User: The target is coenzyme PQQ synthesis protein D (PqqD) from Leucobacter exalbidus.

Target sequence: MMWRRAEVASVESLERAAVMPLSGDLSHPPLVLERQAAAVWHVLRTEPRAEADIVADVAQLYGVDSALIAEDVRAFLAELAQQGLALVE

Starting minibinder: MEKFFNFLNEEDKKEFVKFLEENPSGKFLGGISGYIEEEVRLLFAKIAEEFKDMSKEEKEKLIKNLEQRVEIYKKLGYPEELIKLLEDLVKELK

Predicted structure:
Amino acid sequence: MMWRRAEVASVESLERAAVMPLSGDLSHPPLVLERQAAAVWHVLRTEPRAEADIVADVAQLYGVDSALIAEDVRAFLAELAQQGLALVE
Amino acid sequence: MEKFFNFLNEEDKKEFVKFLEENPSGKFLGGISGYIEEEVRLLFAKIAEEFKDMSKEEKEKLIKNLEQRVEIYKKLGYPEELIKLLEDLVKELK
Repeated sequence: MMWRRAEVASVESLERAAVMPLSGDLSHPPLVLERQAAAVWHVLRTEPRAEADIVADVAQLYGVDSALIAEDVRAFLAELAQQGLALVE
Repeated sequence: MEKFFNFLNEEDKKEFVKFLEENPSGKFLGGISGYIEEEVRLLFAKIAEEFKDMSKEEKEKLIKNLEQRVEIYKKLGYPEELIKLLEDLVKELK
């Protein structure tokens, strides 16, 4: 799967991001992403990235094997998409 | 990896691994929060700042987007404080 950021308004720092989708379903509220969710958000780009590459970046950040976190990273990506913050292609 | 990820120290890494081990079904291992007033105020302030540099067409589109959000959030029963902040943003931009 390929993932990218949706069109959002955001205020971002090293530890967190406040984000609100600007297009698509207008029912989605602003959200605050912290800790692991912020890490996934920060490696996500506006251009599509392969899920494996996203997992690898997060795994490198935490110094762990990609296999240990792959399922959890995918769950975060799916949740971001459900909230209108990411797109799967 | 970019320099910005260097802020994660050994304690943060250890906490993350431990959390995964304790929550095998935990898709939301923390870190996604709904309305947090202080953070939403900062977000809306940034939107208002960026608005100044938008084209007339972009400004009109954003105002309509935000006005529609106000009505949708009311129908969905989102927190009154969030709706008020959004209404105040719309007033500021108009």

Advisor: All structures and effects on binding here are a model's predictions, presumably reasonable guesses but not measurements.

User: What does the binder substitution V17G do in the first step?

Advisor: It is predicted to leave binding about the same. The valine in helix 2 only grazes target V64, and glycine only grazes Y62 and V64, so there seems little to lose. The starting design remains the parent sequence.

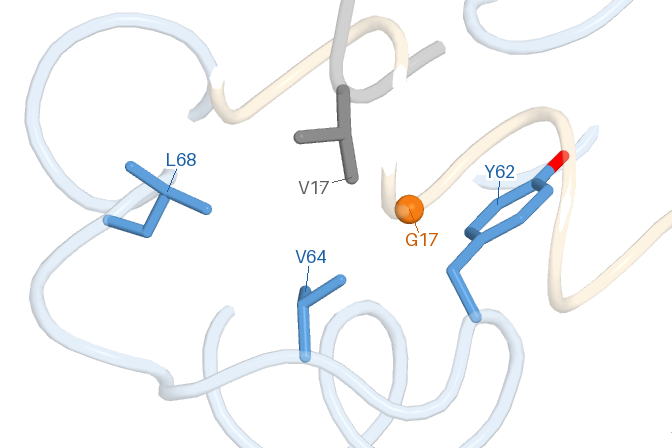
V17G near target Y62, V64 and L68, with the old side chain gray, the new one orange and target residues blue. Throughout, dashed lines are the polar contacts of just the one model drawn; the description keeps to bonds found in a majority of the models.

User: What about F16Y, L29N, I36Q and R69K together?

Advisor: These are predicted to improve binding, and all four enter the parent sequence. Binder Y16 keeps phenylalanine's contacts with target Q36, Y62 and I69 and adds a hydrogen bond to D72. In helix 4, K69 lies against target M20 and L26 as arginine does, and hydrogen-bonds to the backbone of L26 as well as P21 and H28. The binder's loop positions 29 and 36 give up their target contacts. The added hydrogen bonds may help, but no substitution can be credited alone.

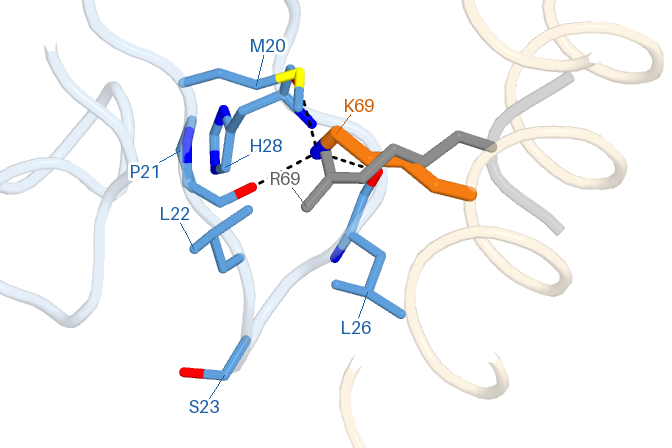
R69K with target M20, P21, L26 and H28.

User: Next, D12M, L20K, Y73Q and L76H?

Advisor: The calculation strongly disfavors them. Binder M12 gains contact with target R35, K20 forms a salt bridge with D72, and H76 still meets S27. Binder Q73 hydrogen-bonds to the backbone of target L26 and H28 but lacks tyrosine's packing against H28. Losing the ring may outweigh the new contacts, though the effects are entangled.

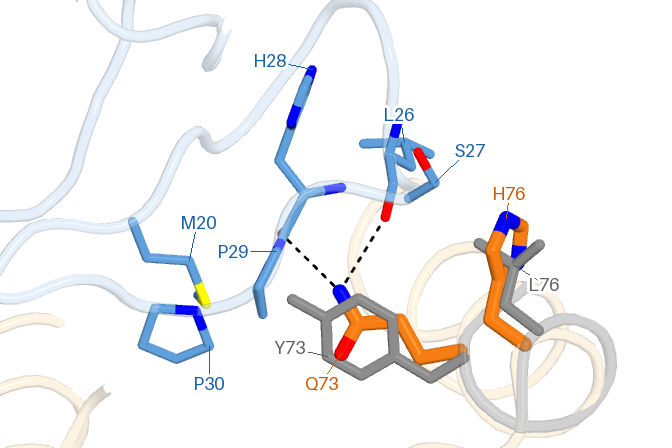
Y73Q and L76H beside target L26, S27 and H28.

User: And Y73F alone?

Advisor: This is predicted to improve binding, so F73 joins the parent sequence. Removing the hydroxyl costs the hydrogen bond to the target's H28 backbone, but the ring now rests against S27, H28 and P29. Close fit to this target loop appears to matter more than that bond.

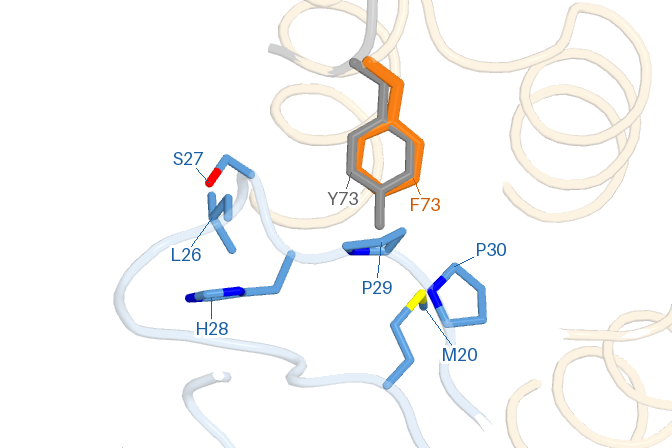
Y73F with target S27, H28 and P29.

User: How do I32L, L66V, F73L and Y78E fare?

Advisor: They are predicted to impair binding severely. Binder L32 adds contact with target L31, while V66 loses only marginal contacts. However, L73 no longer reaches target H28, and E78 lacks tyrosine's hydrogen bond to the S27 backbone. A looser hold on that loop is a plausible cause.

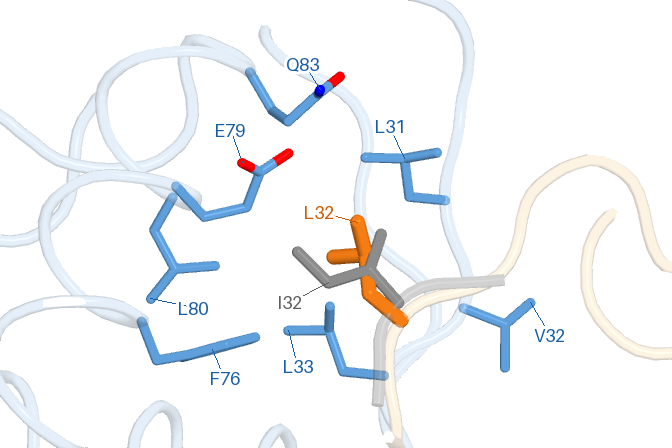
I32L among target L31, L33 and E79.

User: What happens with E15K, I32M, Y35F and K69D?

Advisor: The set is heavily disfavored, and the model cannot place the binder reliably. In the parent sequence, binder E15 pairs with target R35, and K69 donates hydrogen bonds to the target backbone. Reversing both charges could undo those interactions, since aspartate, for instance, cannot donate to carbonyls. Without a dependable structure, this is only an inference.

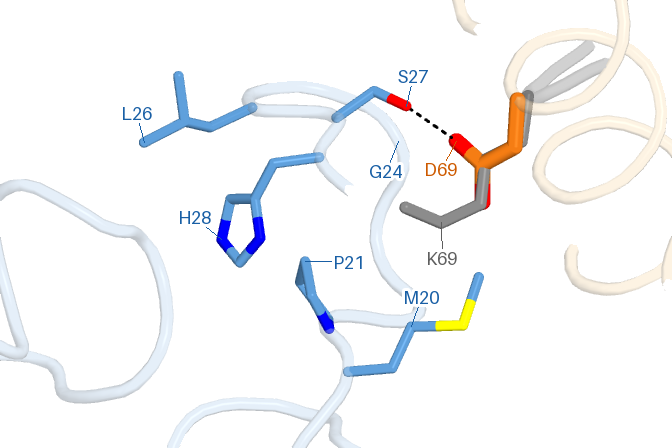
K69D with target M20, P21, L26 and H28.

User: Suppose the step is K13L, G26R, Q68V and F73T?

Advisor: A large impairment of binding is predicted. Binder L13 settles against target Y62, R26 only skims D72, and V68 keeps the contact with L26. The small T73 loses the ring's contacts with target S27, H28 and P29, and binder K69 loses its bond to P21. Position 73 is a likely contributor.

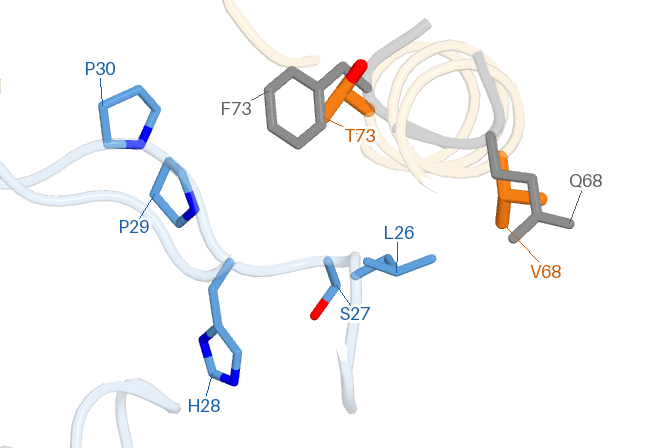
F73T and Q68V beside target L26, S27, H28 and P29.

User: What of K13I, G31N, E39D and L82F?

Advisor: The calculation disfavors this combination. Binder I13 meets target Y62, N31 adds contacts with Q36 and A37, D39 retains the salt bridge with R16, and F82 stays on P30. Elsewhere, binder S33, V40 and L43 lose contacts with target E34, P30 and V11, respectively. Those losses may count, but the contacts give no clear explanation.

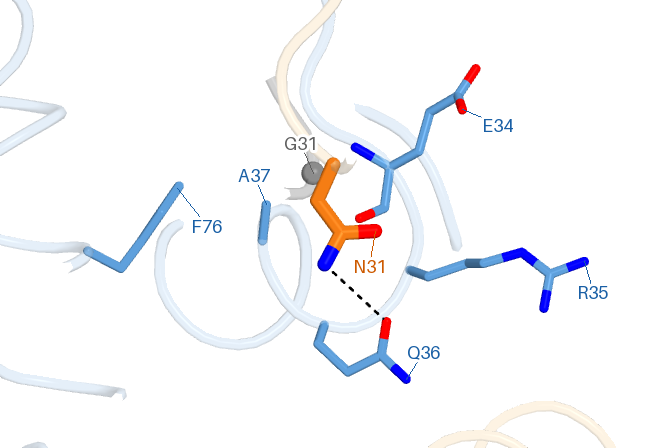
G31N with target E34, Q36 and A37.

User: And F4L, F7Y, I32S and S33F?

Advisor: Together they are predicted to impair binding. The pose shifts, and binder positions 4 and 7 disengage from target H42 and L14. Binder F33 takes over the contacts of I32 with target L33 and E79, while S32 hydrogen-bonds to E34. The backbone bonds from binder 31 and 33 to target E34 and V32 disappear, which may be the real cost.

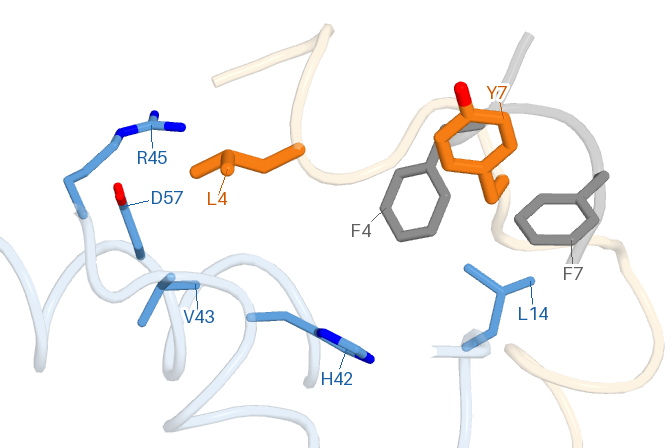
F4L and F7Y near target L14 and H42, with the old binder laid onto the new pose.

User: What does N65L do by itself?

Advisor: It is disfavored by the calculation. The asparagine in helix 4 hydrogen-bonds to the backbone of target L22 and touches L26. Leucine touches both, but its side chain cannot make that bond, and binder L62 also loses contact with L22. This spot seems to need a polar partner despite the surrounding leucines.

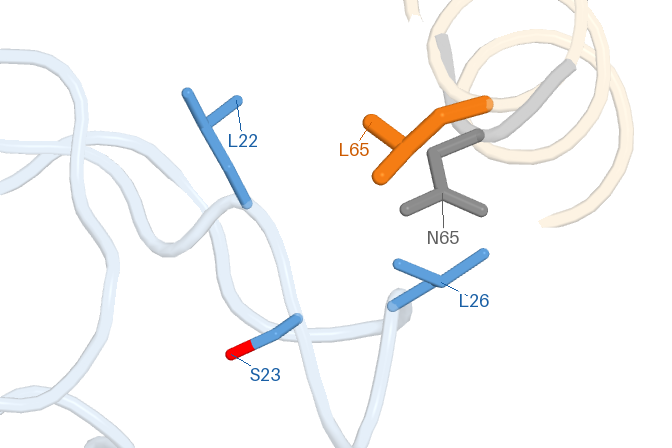
N65L with target L22, S23 and L26.

User: How about M1Y, G31K, Q36D and K69W?

Advisor: These are predicted to impair binding greatly, and no trustworthy arrangement of the complex emerges. Binder M1 and Q36 have no stable target contacts in the parent sequence, whereas G31 and K69 both bond to the target backbone. Larger side chains at those sites might clash, and tryptophan lacks lysine's flexible amine, but the cause cannot be isolated.

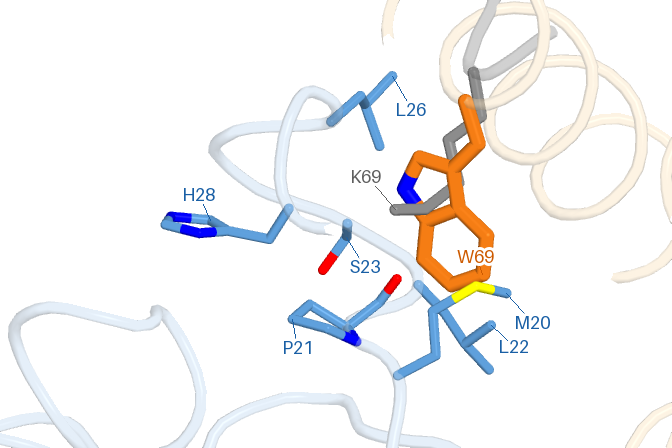
K69W near target M20, P21, L26 and H28, with the variant laid onto the earlier design's pose.

User: What follows from E39P?

Advisor: The calculation is essentially indifferent, and the parent sequence stays. Glutamate in helix 3 forms a salt bridge with target R16. Proline instead lies against R16 and V32, while binder Q36 gains a hydrogen bond to R16. The salt bridge looks replaceable.

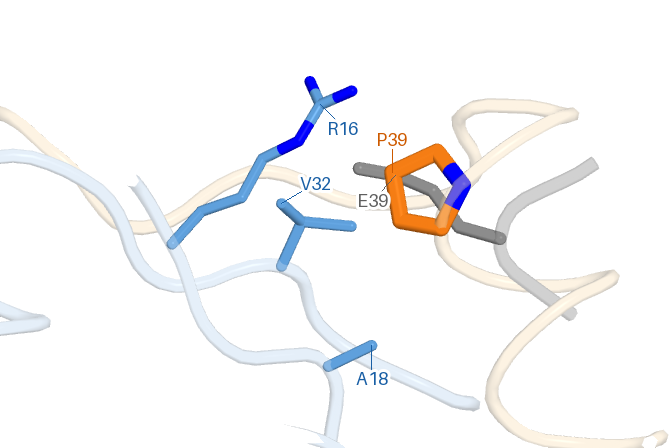
E39P with target R16, A18 and V32.

User: And L76K?

Advisor: No real change in binding is predicted. Lysine touches target S27 just as leucine does, presumably using its hydrocarbon stem while leaving the charge in water.

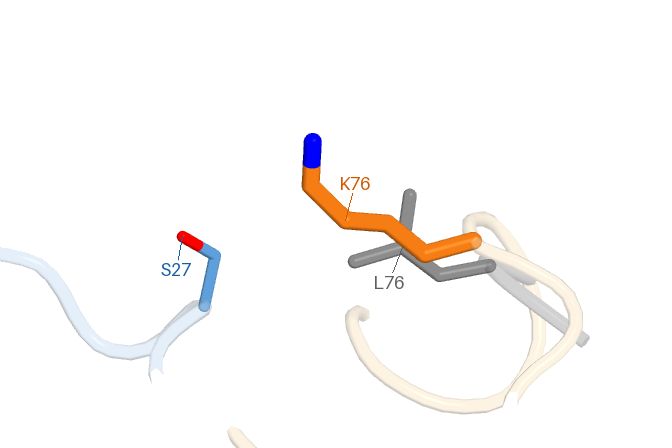
L76K beside target S27.

User: What does F4L do on its own?

Advisor: It is neither favored nor disfavored. Leucine in helix 1 keeps the contact with target H42 and also reaches L61, so a ring seems unnecessary here. The earlier setback involving F4L therefore probably depends on its companion substitutions.

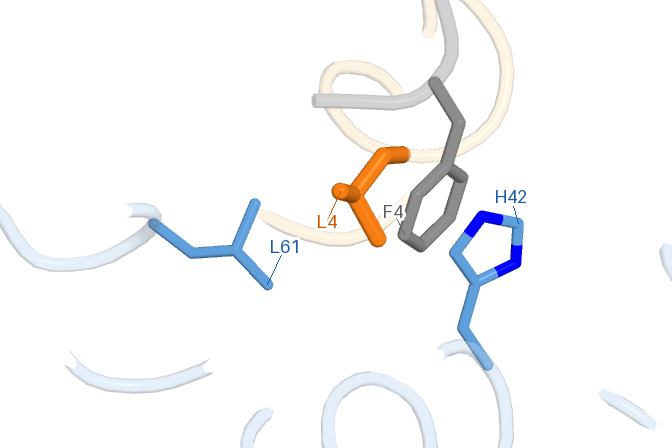
F4L with target H42 and L61.

User: What about Y78M?

Advisor: Predicted binding stays about level. Methionine in this binder loop preserves the contact with target P29 but drops the hydrogen bond to the S27 backbone. That bond appears dispensable, so its loss alone is unlikely to explain the result for the set containing Y78E.

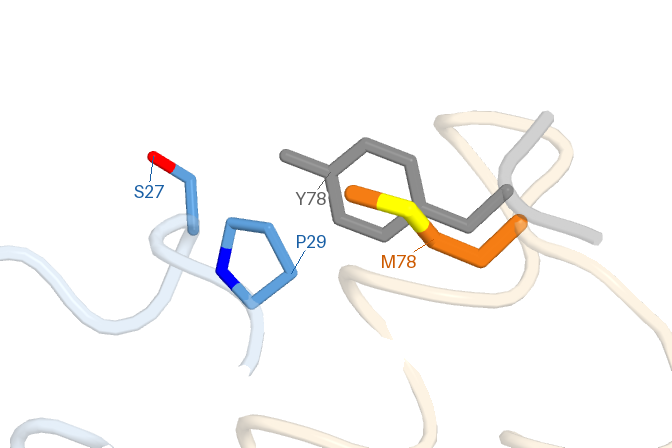
Y78M with target S27 and P29.

User: How does F73I fare?

Advisor: The calculation disfavors it sharply. Phenylalanine lies along target S27, H28 and P29, whereas isoleucine merely brushes L26 and S27, and binder K69 loses its bond to P21. This lone substitution suggests that hydrophobicity is not enough and that the ring's reach and flat shape matter. That fits the results for the sets with glutamine, leucine or threonine here.

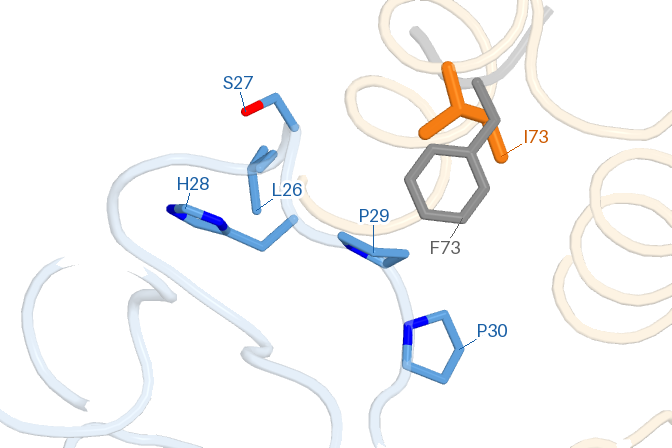
F73I beside target L26, S27, H28 and P29.

User: Then L20W, E39A, L76S and L82E?

Advisor: This step is predicted to impair binding substantially. Binder W20 keeps leucine's contacts with target L68 and I69, but A39 loses the R16 salt bridge, S76 hardly reaches S27, and E82 leaves P30. Since proline can replace the salt bridge, reduced packing against the target's S27 to P30 stretch may matter more, though none of these is tested alone.

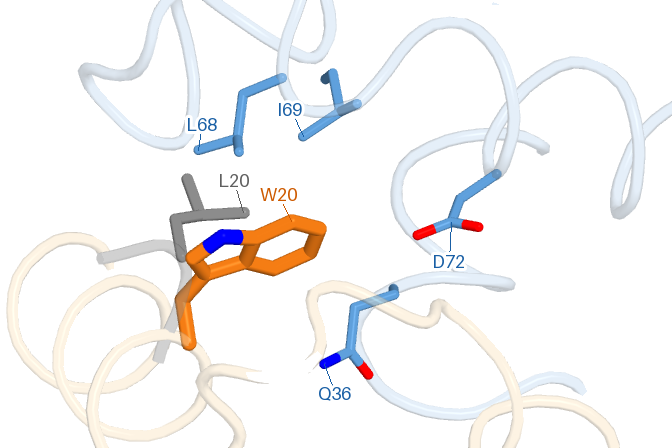
L20W near target L68 and I69, with the old binder laid onto the new pose.

User: What does V17I change?

Advisor: Binding is predicted to be much as before. Isoleucine makes fuller contact with target V64 than valine does, while binder L20 loses contact with target I69. With glycine also neutral, position 17 seems to contribute little.

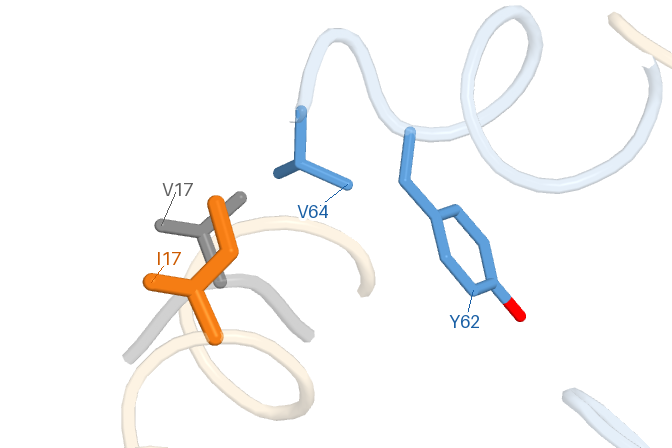
V17I with target Y62 and V64.

User: And F7L, L8T, F28K and E39P?

Advisor: The calculation shows no clear preference, so none is carried forward. Binder L7 trades target L14 for L61, T8 loses faint contacts, and K28 gives up phenylalanine's packing against target Q36 and F76. Binder P39 again rests on R16 and V32. These positions appear tolerant, although gains and losses could be cancelling.

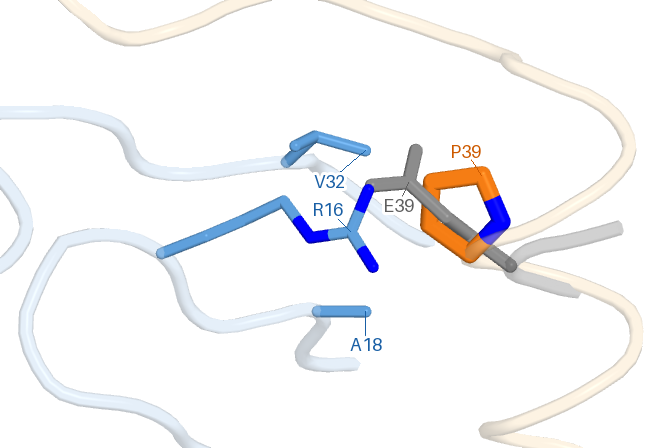
E39P beside target R16, A18 and V32.

User: Which design is best overall?

Advisor: It is the parent sequence carrying F16Y, L29N, I36Q, R69K and Y73F, which is predicted to bind better than the start and has a confidently modelled interface.

Final sequence: MEKFFNFLNEEDKKEYVKFLEENPSGKFNGGISGYQEEEVRLLFAKIAEEFKDMSKEEKEKLIKNLEQKVEIFKKLGYPEELIKLLEDLVKELK

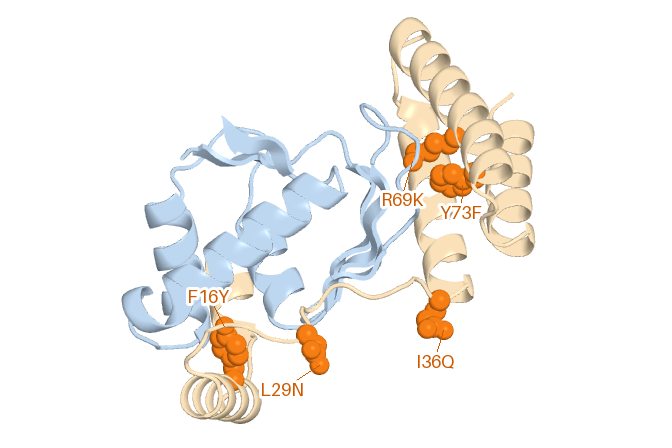
The final complex, with the target pale blue, the binder pale orange and side chains that differ from the start as orange spheres.

User: What does this target want from a binder?

Advisor: The predictions chiefly favor a close fit between binder helix 4 and the target's M20 to P30 stretch. They favor an aromatic ring at binder 73, phenylalanine over tyrosine, and a hydrogen-bonding side chain such as asparagine at 65. A long, positive donor at 69 appears to suit the target's backbone, although that position never changes alone.

The favored design also pairs the backbone of binder 31 and 33 with target E34 and V32. Hydrophobic binder L43, F44 and I47 cover the target strands around A9, V11 and M20, though they go untested. Binder Y16 and L20 lie against target I69, and L82 against P30.

Binder positions 4, 17, 39, 76 and 78 accept certain single substitutions without predicted gain or loss. The calculations argue against nonaromatic residues at 73 and leucine at 65. More tentatively, they disfavor aspartate or tryptophan at 69, a charge at 82, and substitutions that disturb the backbone pairing at 31 to 33.